The target is the integrase SAM-like N-terminal domain-containing protein from Flavobacterium, and the binder is a nanobody.

Target sequence: MENARTQGIQRNKLLRYRAVLETYLFYKTDDIPFTVVWRKYVYPKHFISKGTLYNIINTPINKQLKEIDNQISLFD

Starting nanobody: QVQLVESGGGLVQAGGSLRLSCAASGFTSDIVGTHWYRQAPGKEREWVAAIPSRTGETHYADSVKGRFTISRDNAKNTVYLQMNSLKPEDTAVYYCNVAVMDYDTDDYFYWGQGTQVTVSA

Every structure described here is a computed model, and every effect on binding is read from a computed interface score, not from an experiment.

The first design makes three swaps in the starting nanobody, Ile51→Ala/Met101→Asn/Thr105→His (numbering runs straight along each chain). Ile51, in CDR2, only grazes the target's Phe26. Met101, in CDR3, packs against the target's Arg18, Leu21 and Glu22, and its backbone hydrogen-bonds to Asn62. Thr105, also in CDR3, has no lasting contact. The design scores far below the parent sequence, which stays unchanged. The model finds no placement it trusts, so there are no new contacts to read. A plausible contributor is Asn101, whose polar side chain replaces a greasy one beside Leu21, but the three swaps cannot be separated.

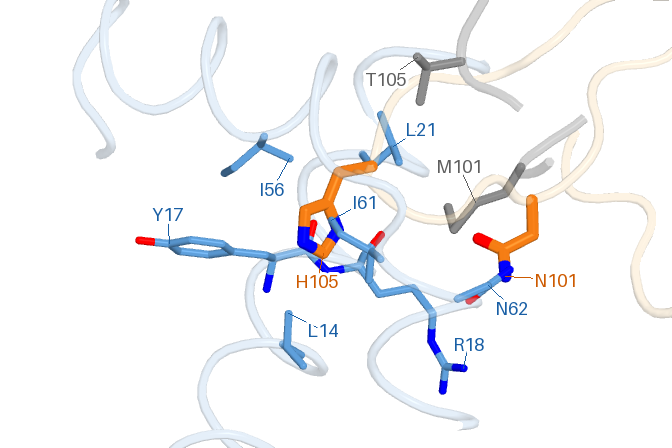
Met101→Asn and Thr105→His near target residues Arg18, Leu21 and Asn62, with the old side chains gray, the new ones orange and the target blue. Dashes in these pictures mark polar contacts in a single prediction; the description keeps to bonds found in a majority of the models.

Next comes a single swap in CDR2, Ala50→Leu. Ala50 is a small residue resting against the target's Phe26. With leucine there, the design falls far below the parent sequence, which is kept. No dependable pose emerges. Since both residues are nonpolar, the likelier problem is size: leucine may need more room than this spot beside Phe26 offers.

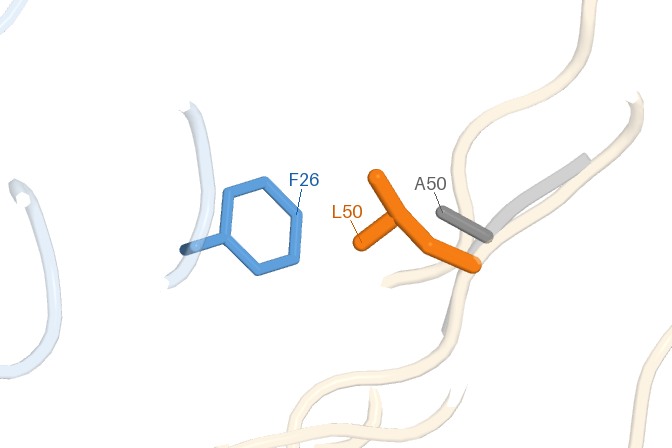
Ala50→Leu beside the target's Phe26.

The third design combines Ile51→Leu/Arg54→Gln/Tyr108→Val. Ile51 skims Phe26. Arg54, in CDR2, forms a salt bridge with the target's Glu22. Tyr108, in CDR3, packs on Leu25, and its side chain hydrogen-bonds to the backbone of Ile57. Again the score drops far below that of the parent sequence, which carries on as before, and the binding pose is lost. Valine has neither the ring nor the hydroxyl of tyrosine, which may matter here, though the result belongs to all three swaps together.

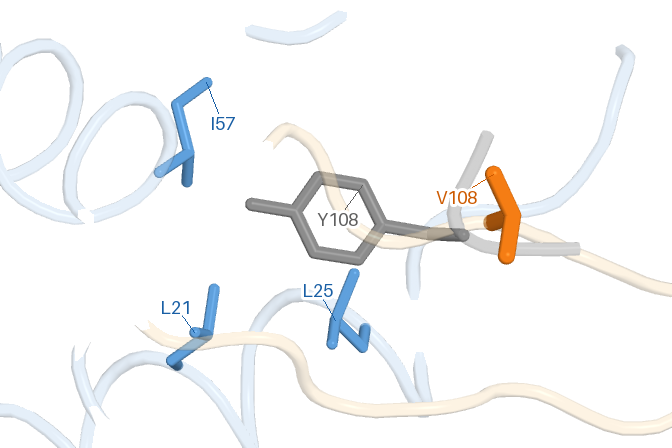
Tyr108→Val near target residues Leu21, Leu25 and Ile57, with the variant laid onto the earlier design's pose.

Three CDR3 swaps follow: Ala99→Val/Tyr103→Trp/Phe109→Tyr. In the parent sequence, Ala99 and Phe109 both pack on the target's Leu25, while Tyr103 lies against Lys66. This design scores above the parent sequence, so all three swaps are carried forward. Val99 and Tyr109 still pack on Leu25, and the tyrosine side chain adds a hydrogen bond to that residue's backbone. Trp103 now packs on Leu15 and Arg18. Elsewhere in the loop, the backbones of Asp102, Thr105 and Asp104 gain hydrogen bonds to Arg18, Asn62 and Lys66 respectively. Tryptophan's broad aromatic surface probably helps it cover Leu15 and Arg18, but the gain cannot yet be divided among the swaps.

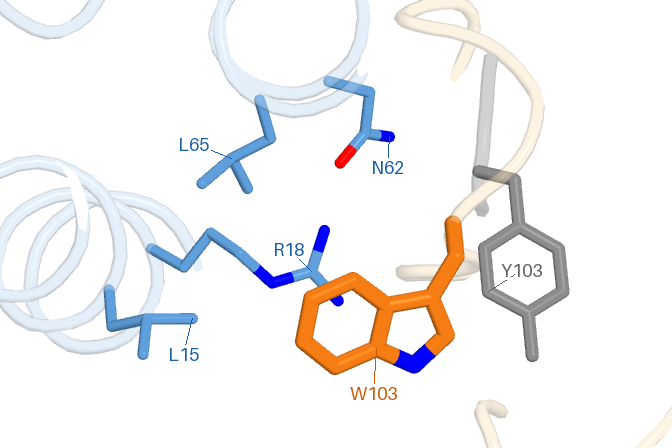
Tyr103→Trp near target residues Leu15, Arg18, Asn62 and Leu65, with the old binder laid onto the new pose.

Asp106→Trp changes another CDR3 position. Asp106 packs on the target's Pro60 and Asn62, and its side chain hydrogen-bonds to the backbone of Ile61, Asn62 and Lys63. The swap scores below the parent sequence and is dropped. Trp106 holds no steady contact. The backbone of Asp102 loses its hydrogen bonds to Arg18 and Asn62, and Trp47 no longer packs on Thr29. New packing by Val32 on Phe26 and by Trp103 on Asn62 does not make up for this. The likely reason is that tryptophan has no carboxylate to replace aspartate's hydrogen bonds.

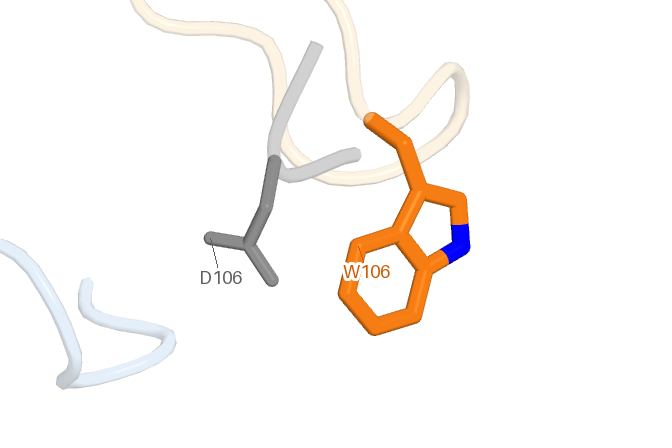
Asp106→Trp, with the old binder laid onto the new pose and no target residue close enough to be drawn.

In CDR1, Gly33→Asp replaces a residue that has no side chain and merely brushes Phe26. The outcome is far below the parent sequence, which remains in place, and the model offers no reliable pose. Aspartate brings both bulk and a negative charge next to an aromatic residue, and either could be unwelcome.

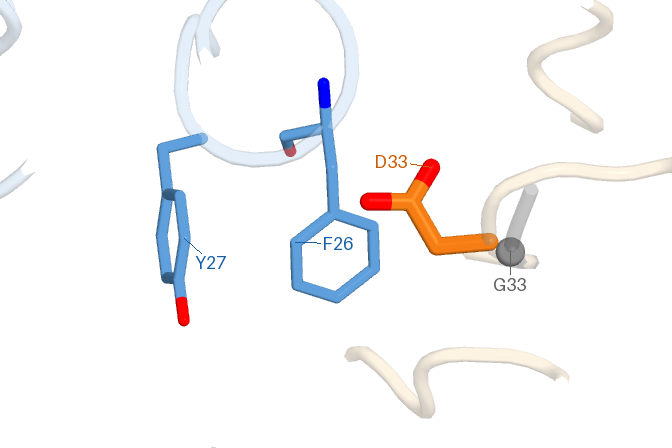
Gly33→Asp near target residues Phe26 and Tyr27, with the variant laid onto the earlier design's pose.

One position earlier, Val32→Leu alters a CDR1 residue that packs on the target's Glu22. This design also scores below the parent sequence, and valine is retained. Leu32 actually touches more, reaching Leu25 as well as Glu22. Yet the backbone hydrogen bonds from Asp102 to Arg18 and from Asp104 to Lys66 disappear. The larger side chain may be disturbing the neighboring CDR3 arrangement, so a local gain in packing comes at a wider cost.

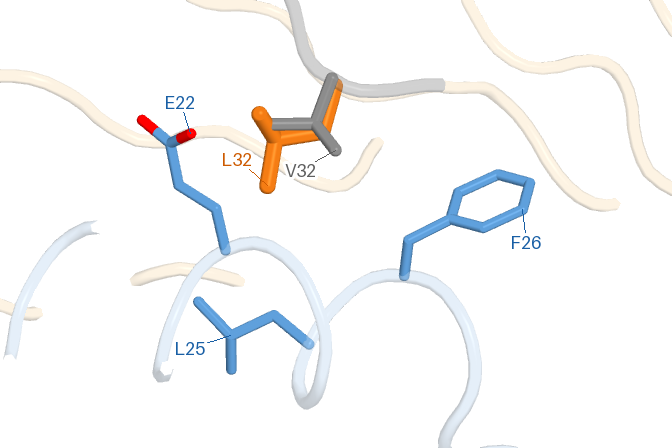
Val32→Leu near target residues Glu22, Leu25 and Phe26.

Ala50→Tyr returns to the small CDR2 residue against Phe26, this time with an aromatic replacement. It scores far below the parent sequence, so alanine stays, and once more no trustworthy pose appears. Tyrosine could in principle stack on phenylalanine, but leucine failed here too, which suggests that bulk itself is the difficulty.

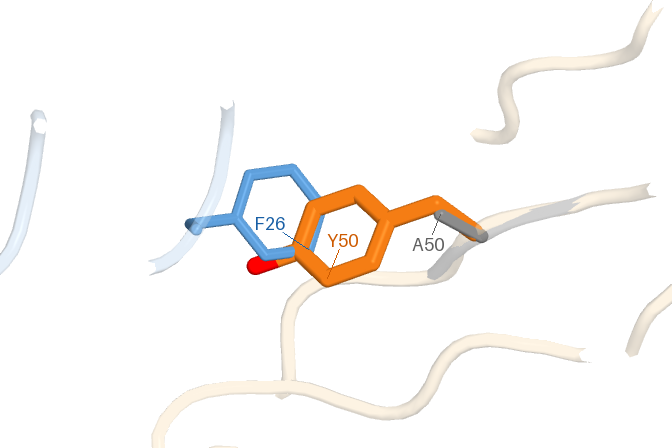
Ala50→Tyr beside the target's Phe26, with the variant laid onto the earlier design's pose.

The next design carries Val32→Asn/Thr34→Arg/Tyr109→Val. Val32 packs on Glu22, and Thr34, also in CDR1, lightly touches Phe26. Tyr109 packs on Leu25 and hydrogen-bonds to its backbone through the side chain. The trio lands far below the parent sequence, none of it is kept, and the pose cannot be trusted. Arg34 would put a long, charged side chain near Phe26, one possible cause among three that are not isolated.

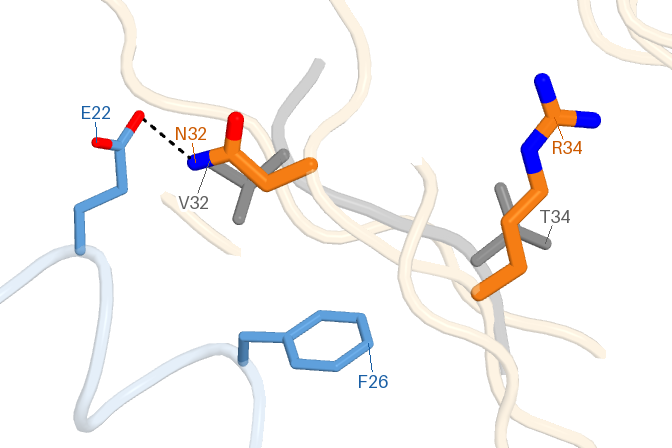
Val32→Asn and Thr34→Arg near target residues Glu22 and Phe26.

Asp106→Asn is a subtler test of the position where tryptophan was tried. The aspartate packs on Pro60 and Asn62 and hydrogen-bonds to three backbone positions, Ile61 to Lys63. Asparagine, too, scores below the parent sequence, and aspartate is kept. Asn106 makes only slight contact with Thr59 and Pro60. Trp103 leaves Leu15 and Arg18 for Asn62 and Lys66, the backbone bond from Asp102 to Arg18 is lost, and His59 newly packs on Tyr27. Asparagine is close to aspartate in size but uncharged, so the negative charge itself appears to matter.

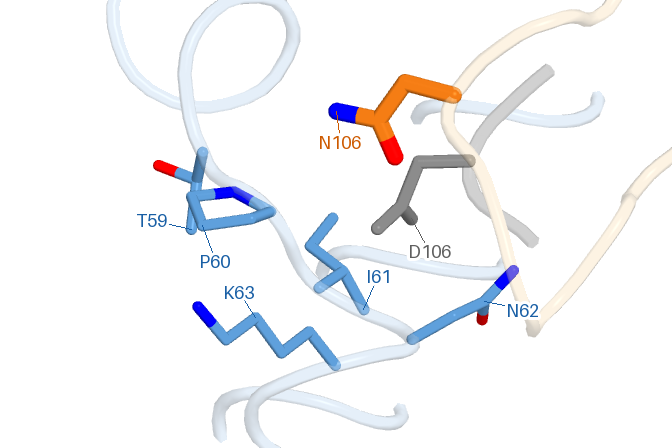
Asp106→Asn near target residues Thr59, Pro60, Ile61, Asn62 and Lys63.

Trp103→Ser tests the tryptophan that packs on Leu15 and Arg18. The score falls far below that of the parent sequence, tryptophan stays, and the confident pose vanishes. Serine is small and polar, so the probable loss is the aromatic surface that covered those two residues.

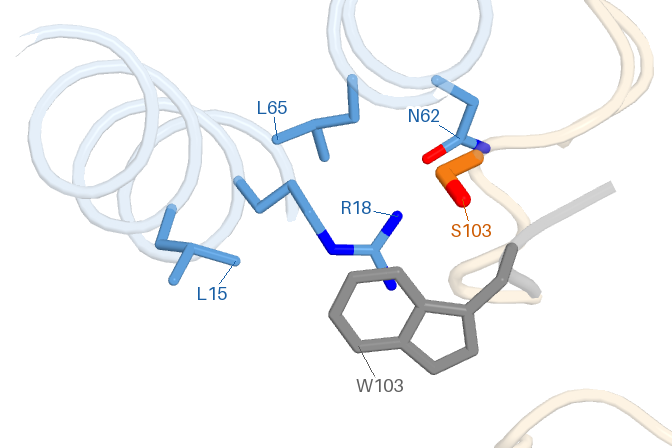
Trp103→Ser near target residues Leu15, Arg18, Asn62 and Leu65, with the variant laid onto the earlier design's pose.

Trp103→Phe keeps an aromatic ring at the same site. It scores below the parent sequence, though not far below as serine does, and is not adopted. Phe103 packs on Asn62 instead of Leu15 and Arg18, and the backbone hydrogen bonds of Asp102 to Arg18, Asp104 to Lys66 and Thr105 to Asn62 are gone. Phenylalanine's smaller ring is probably not a full substitute for tryptophan's.

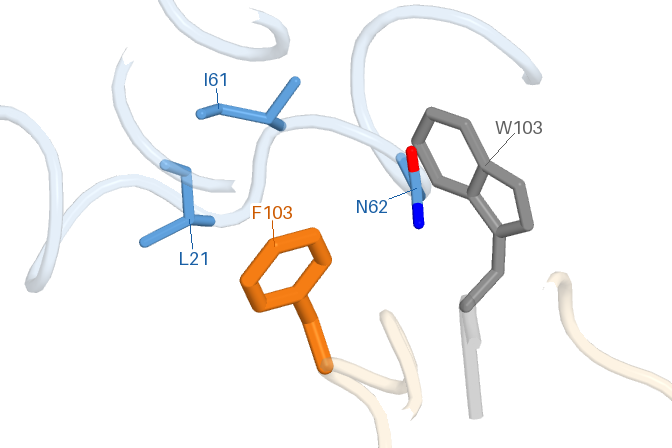
Trp103→Phe near target residues Leu21, Ile61 and Asn62, with the old binder laid onto the new pose.

Arg54→Lys exchanges one positive CDR2 residue for another. In the current parent sequence, Arg54 has only a marginal contact with Glu22. The lysine design scores above the parent sequence and becomes the new one. Lys54 shows no steady contact of its own, so the contacts do not explain the gain; they show only that the positive charge is preserved.

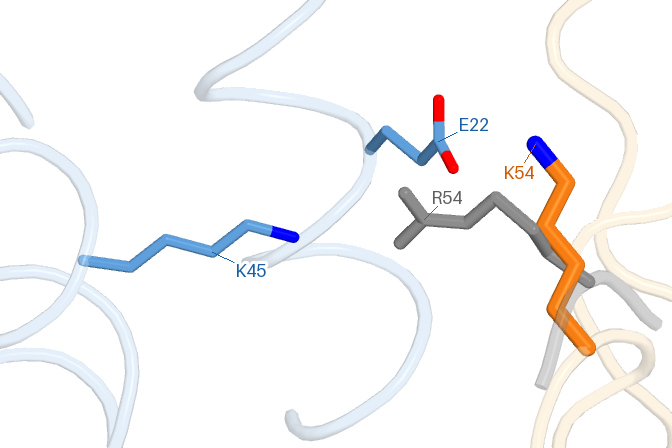
Arg54→Lys near target residues Glu22 and Lys45.

Val99→Ala reverses one of the three CDR3 swaps adopted together earlier. Val99 packs on Leu25. The reversal scores below the parent sequence, so valine remains. Ala99 still packs on Leu25, and the backbone of Trp47 even gains a hydrogen bond to Asp31. Alanine's smaller nonpolar surface is the likely weakness, and the result supports valine as a useful part of that earlier trio.

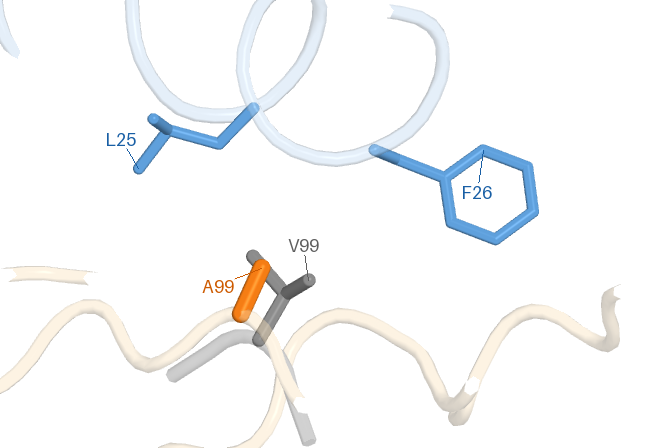
Val99→Ala near target residues Leu25 and Phe26.

Ile51→Ser isolates a CDR2 position previously changed only in combination. Ile51 barely meets Phe26. The design scores below the parent sequence, and isoleucine is kept. Ser51 has no steady contact, His35 stops packing on Phe26, and Tyr109 loses its hydrogen bond to the backbone of Leu25. Lys54 does gain a salt bridge with Glu22, evidently not enough to compensate. Serine's small, polar side chain may support this region less well than isoleucine's.

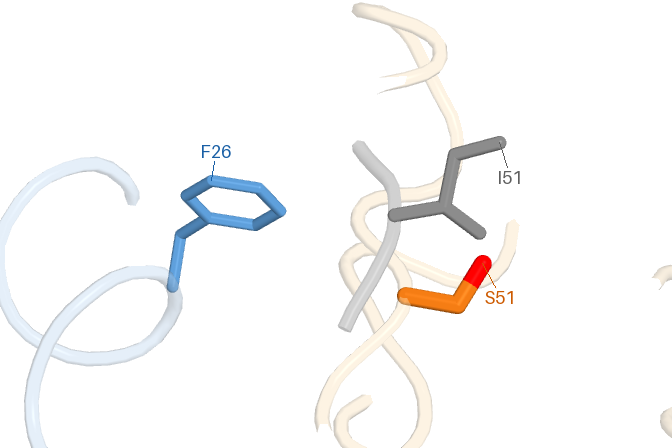
Ile51→Ser near the target's Phe26.

Another CDR3 trio is Met101→Leu/Trp103→Glu/Asp104→Glu. Met101 packs on Arg18, Leu21 and Glu22, with a backbone hydrogen bond to Arg18; Trp103 covers Leu15 and Arg18; the backbone of Asp104 bonds to Lys66. Together the swaps score far below the parent sequence, which stands, and leave no credible pose. Losing the aromatic ring at 103 is a reasonable suspect, given the serine and phenylalanine results, but this design alone cannot prove it.

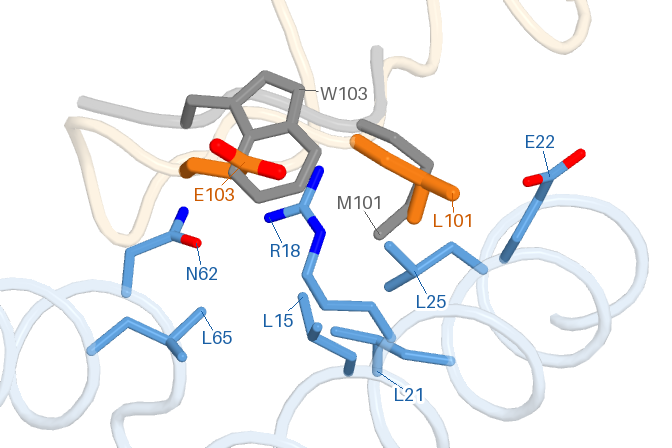
Met101→Leu and Trp103→Glu near target residues Leu15, Arg18, Leu21, Glu22 and Asn62, with the variant laid onto the earlier design's pose.

Met101→Leu is then made alone, replacing the methionine that touches Arg18, Leu21 and Glu22. By itself it scores above the parent sequence and is carried forward. Leu101 packs on Arg18 and Glu22, Lys54 forms a salt bridge with Glu22, and Tyr109 loses its side-chain hydrogen bond to Leu25. Leucine keeps the site nonpolar, but the contacts do not clearly account for the gain: the same salt bridge appeared with Ser51, which scored lower.

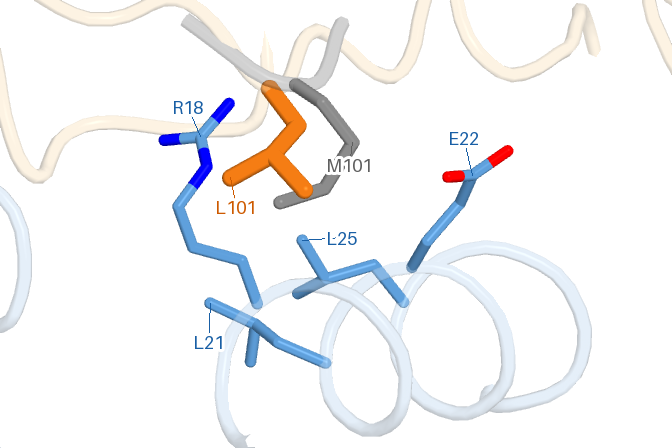
Met101→Leu near target residues Arg18, Leu21, Glu22 and Leu25.

This last design is the overall best, scoring far above the starting nanobody. It carries Arg54→Lys, Ala99→Val, Met101→Leu, Tyr103→Trp and Phe109→Tyr.

Final nanobody: QVQLVESGGGLVQAGGSLRLSCAASGFTSDIVGTHWYRQAPGKEREWVAAIPSKTGETHYADSVKGRFTISRDNAKNTVYLQMNSLKPEDTAVYYCNVVVLDWDTDDYYYWGQGTQVTVSA

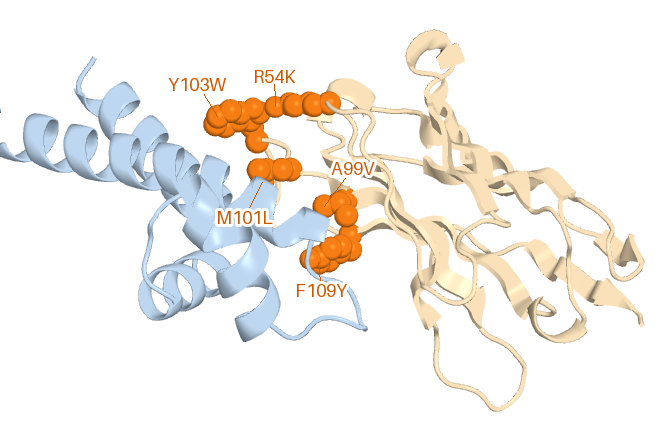
The whole final complex, with the target pale blue, the binder pale orange and the side chains that differ from the start shown as orange spheres.

For this target, the predictions favor a CDR3 that lays nonpolar and aromatic side chains over the helical surface around Leu15, Arg18 and Leu25. Position 103 wants tryptophan; phenylalanine is a weaker stand-in and serine far worse. Position 99 favors valine over alanine, and 101 favors leucine over methionine. Tyrosine at 109 arrived in a successful trio, but its own share is unproven. Aspartate at 106 should stay, since neither tryptophan nor asparagine replaces its contacts with the stretch from Pro60 to Lys63.

Around Phe26, the predictions favor restraint: alanine at 50, glycine at 33 and isoleucine at 51, with no added bulk at 50 and no aspartate at 33. Valine at 32 is preferred to leucine. Lysine at 54 suits the neighborhood of Glu22, though why it outscores arginine remains unclear. Above all, a new contact is not automatically an improvement: several swaps gained one while the interface as a whole scored lower.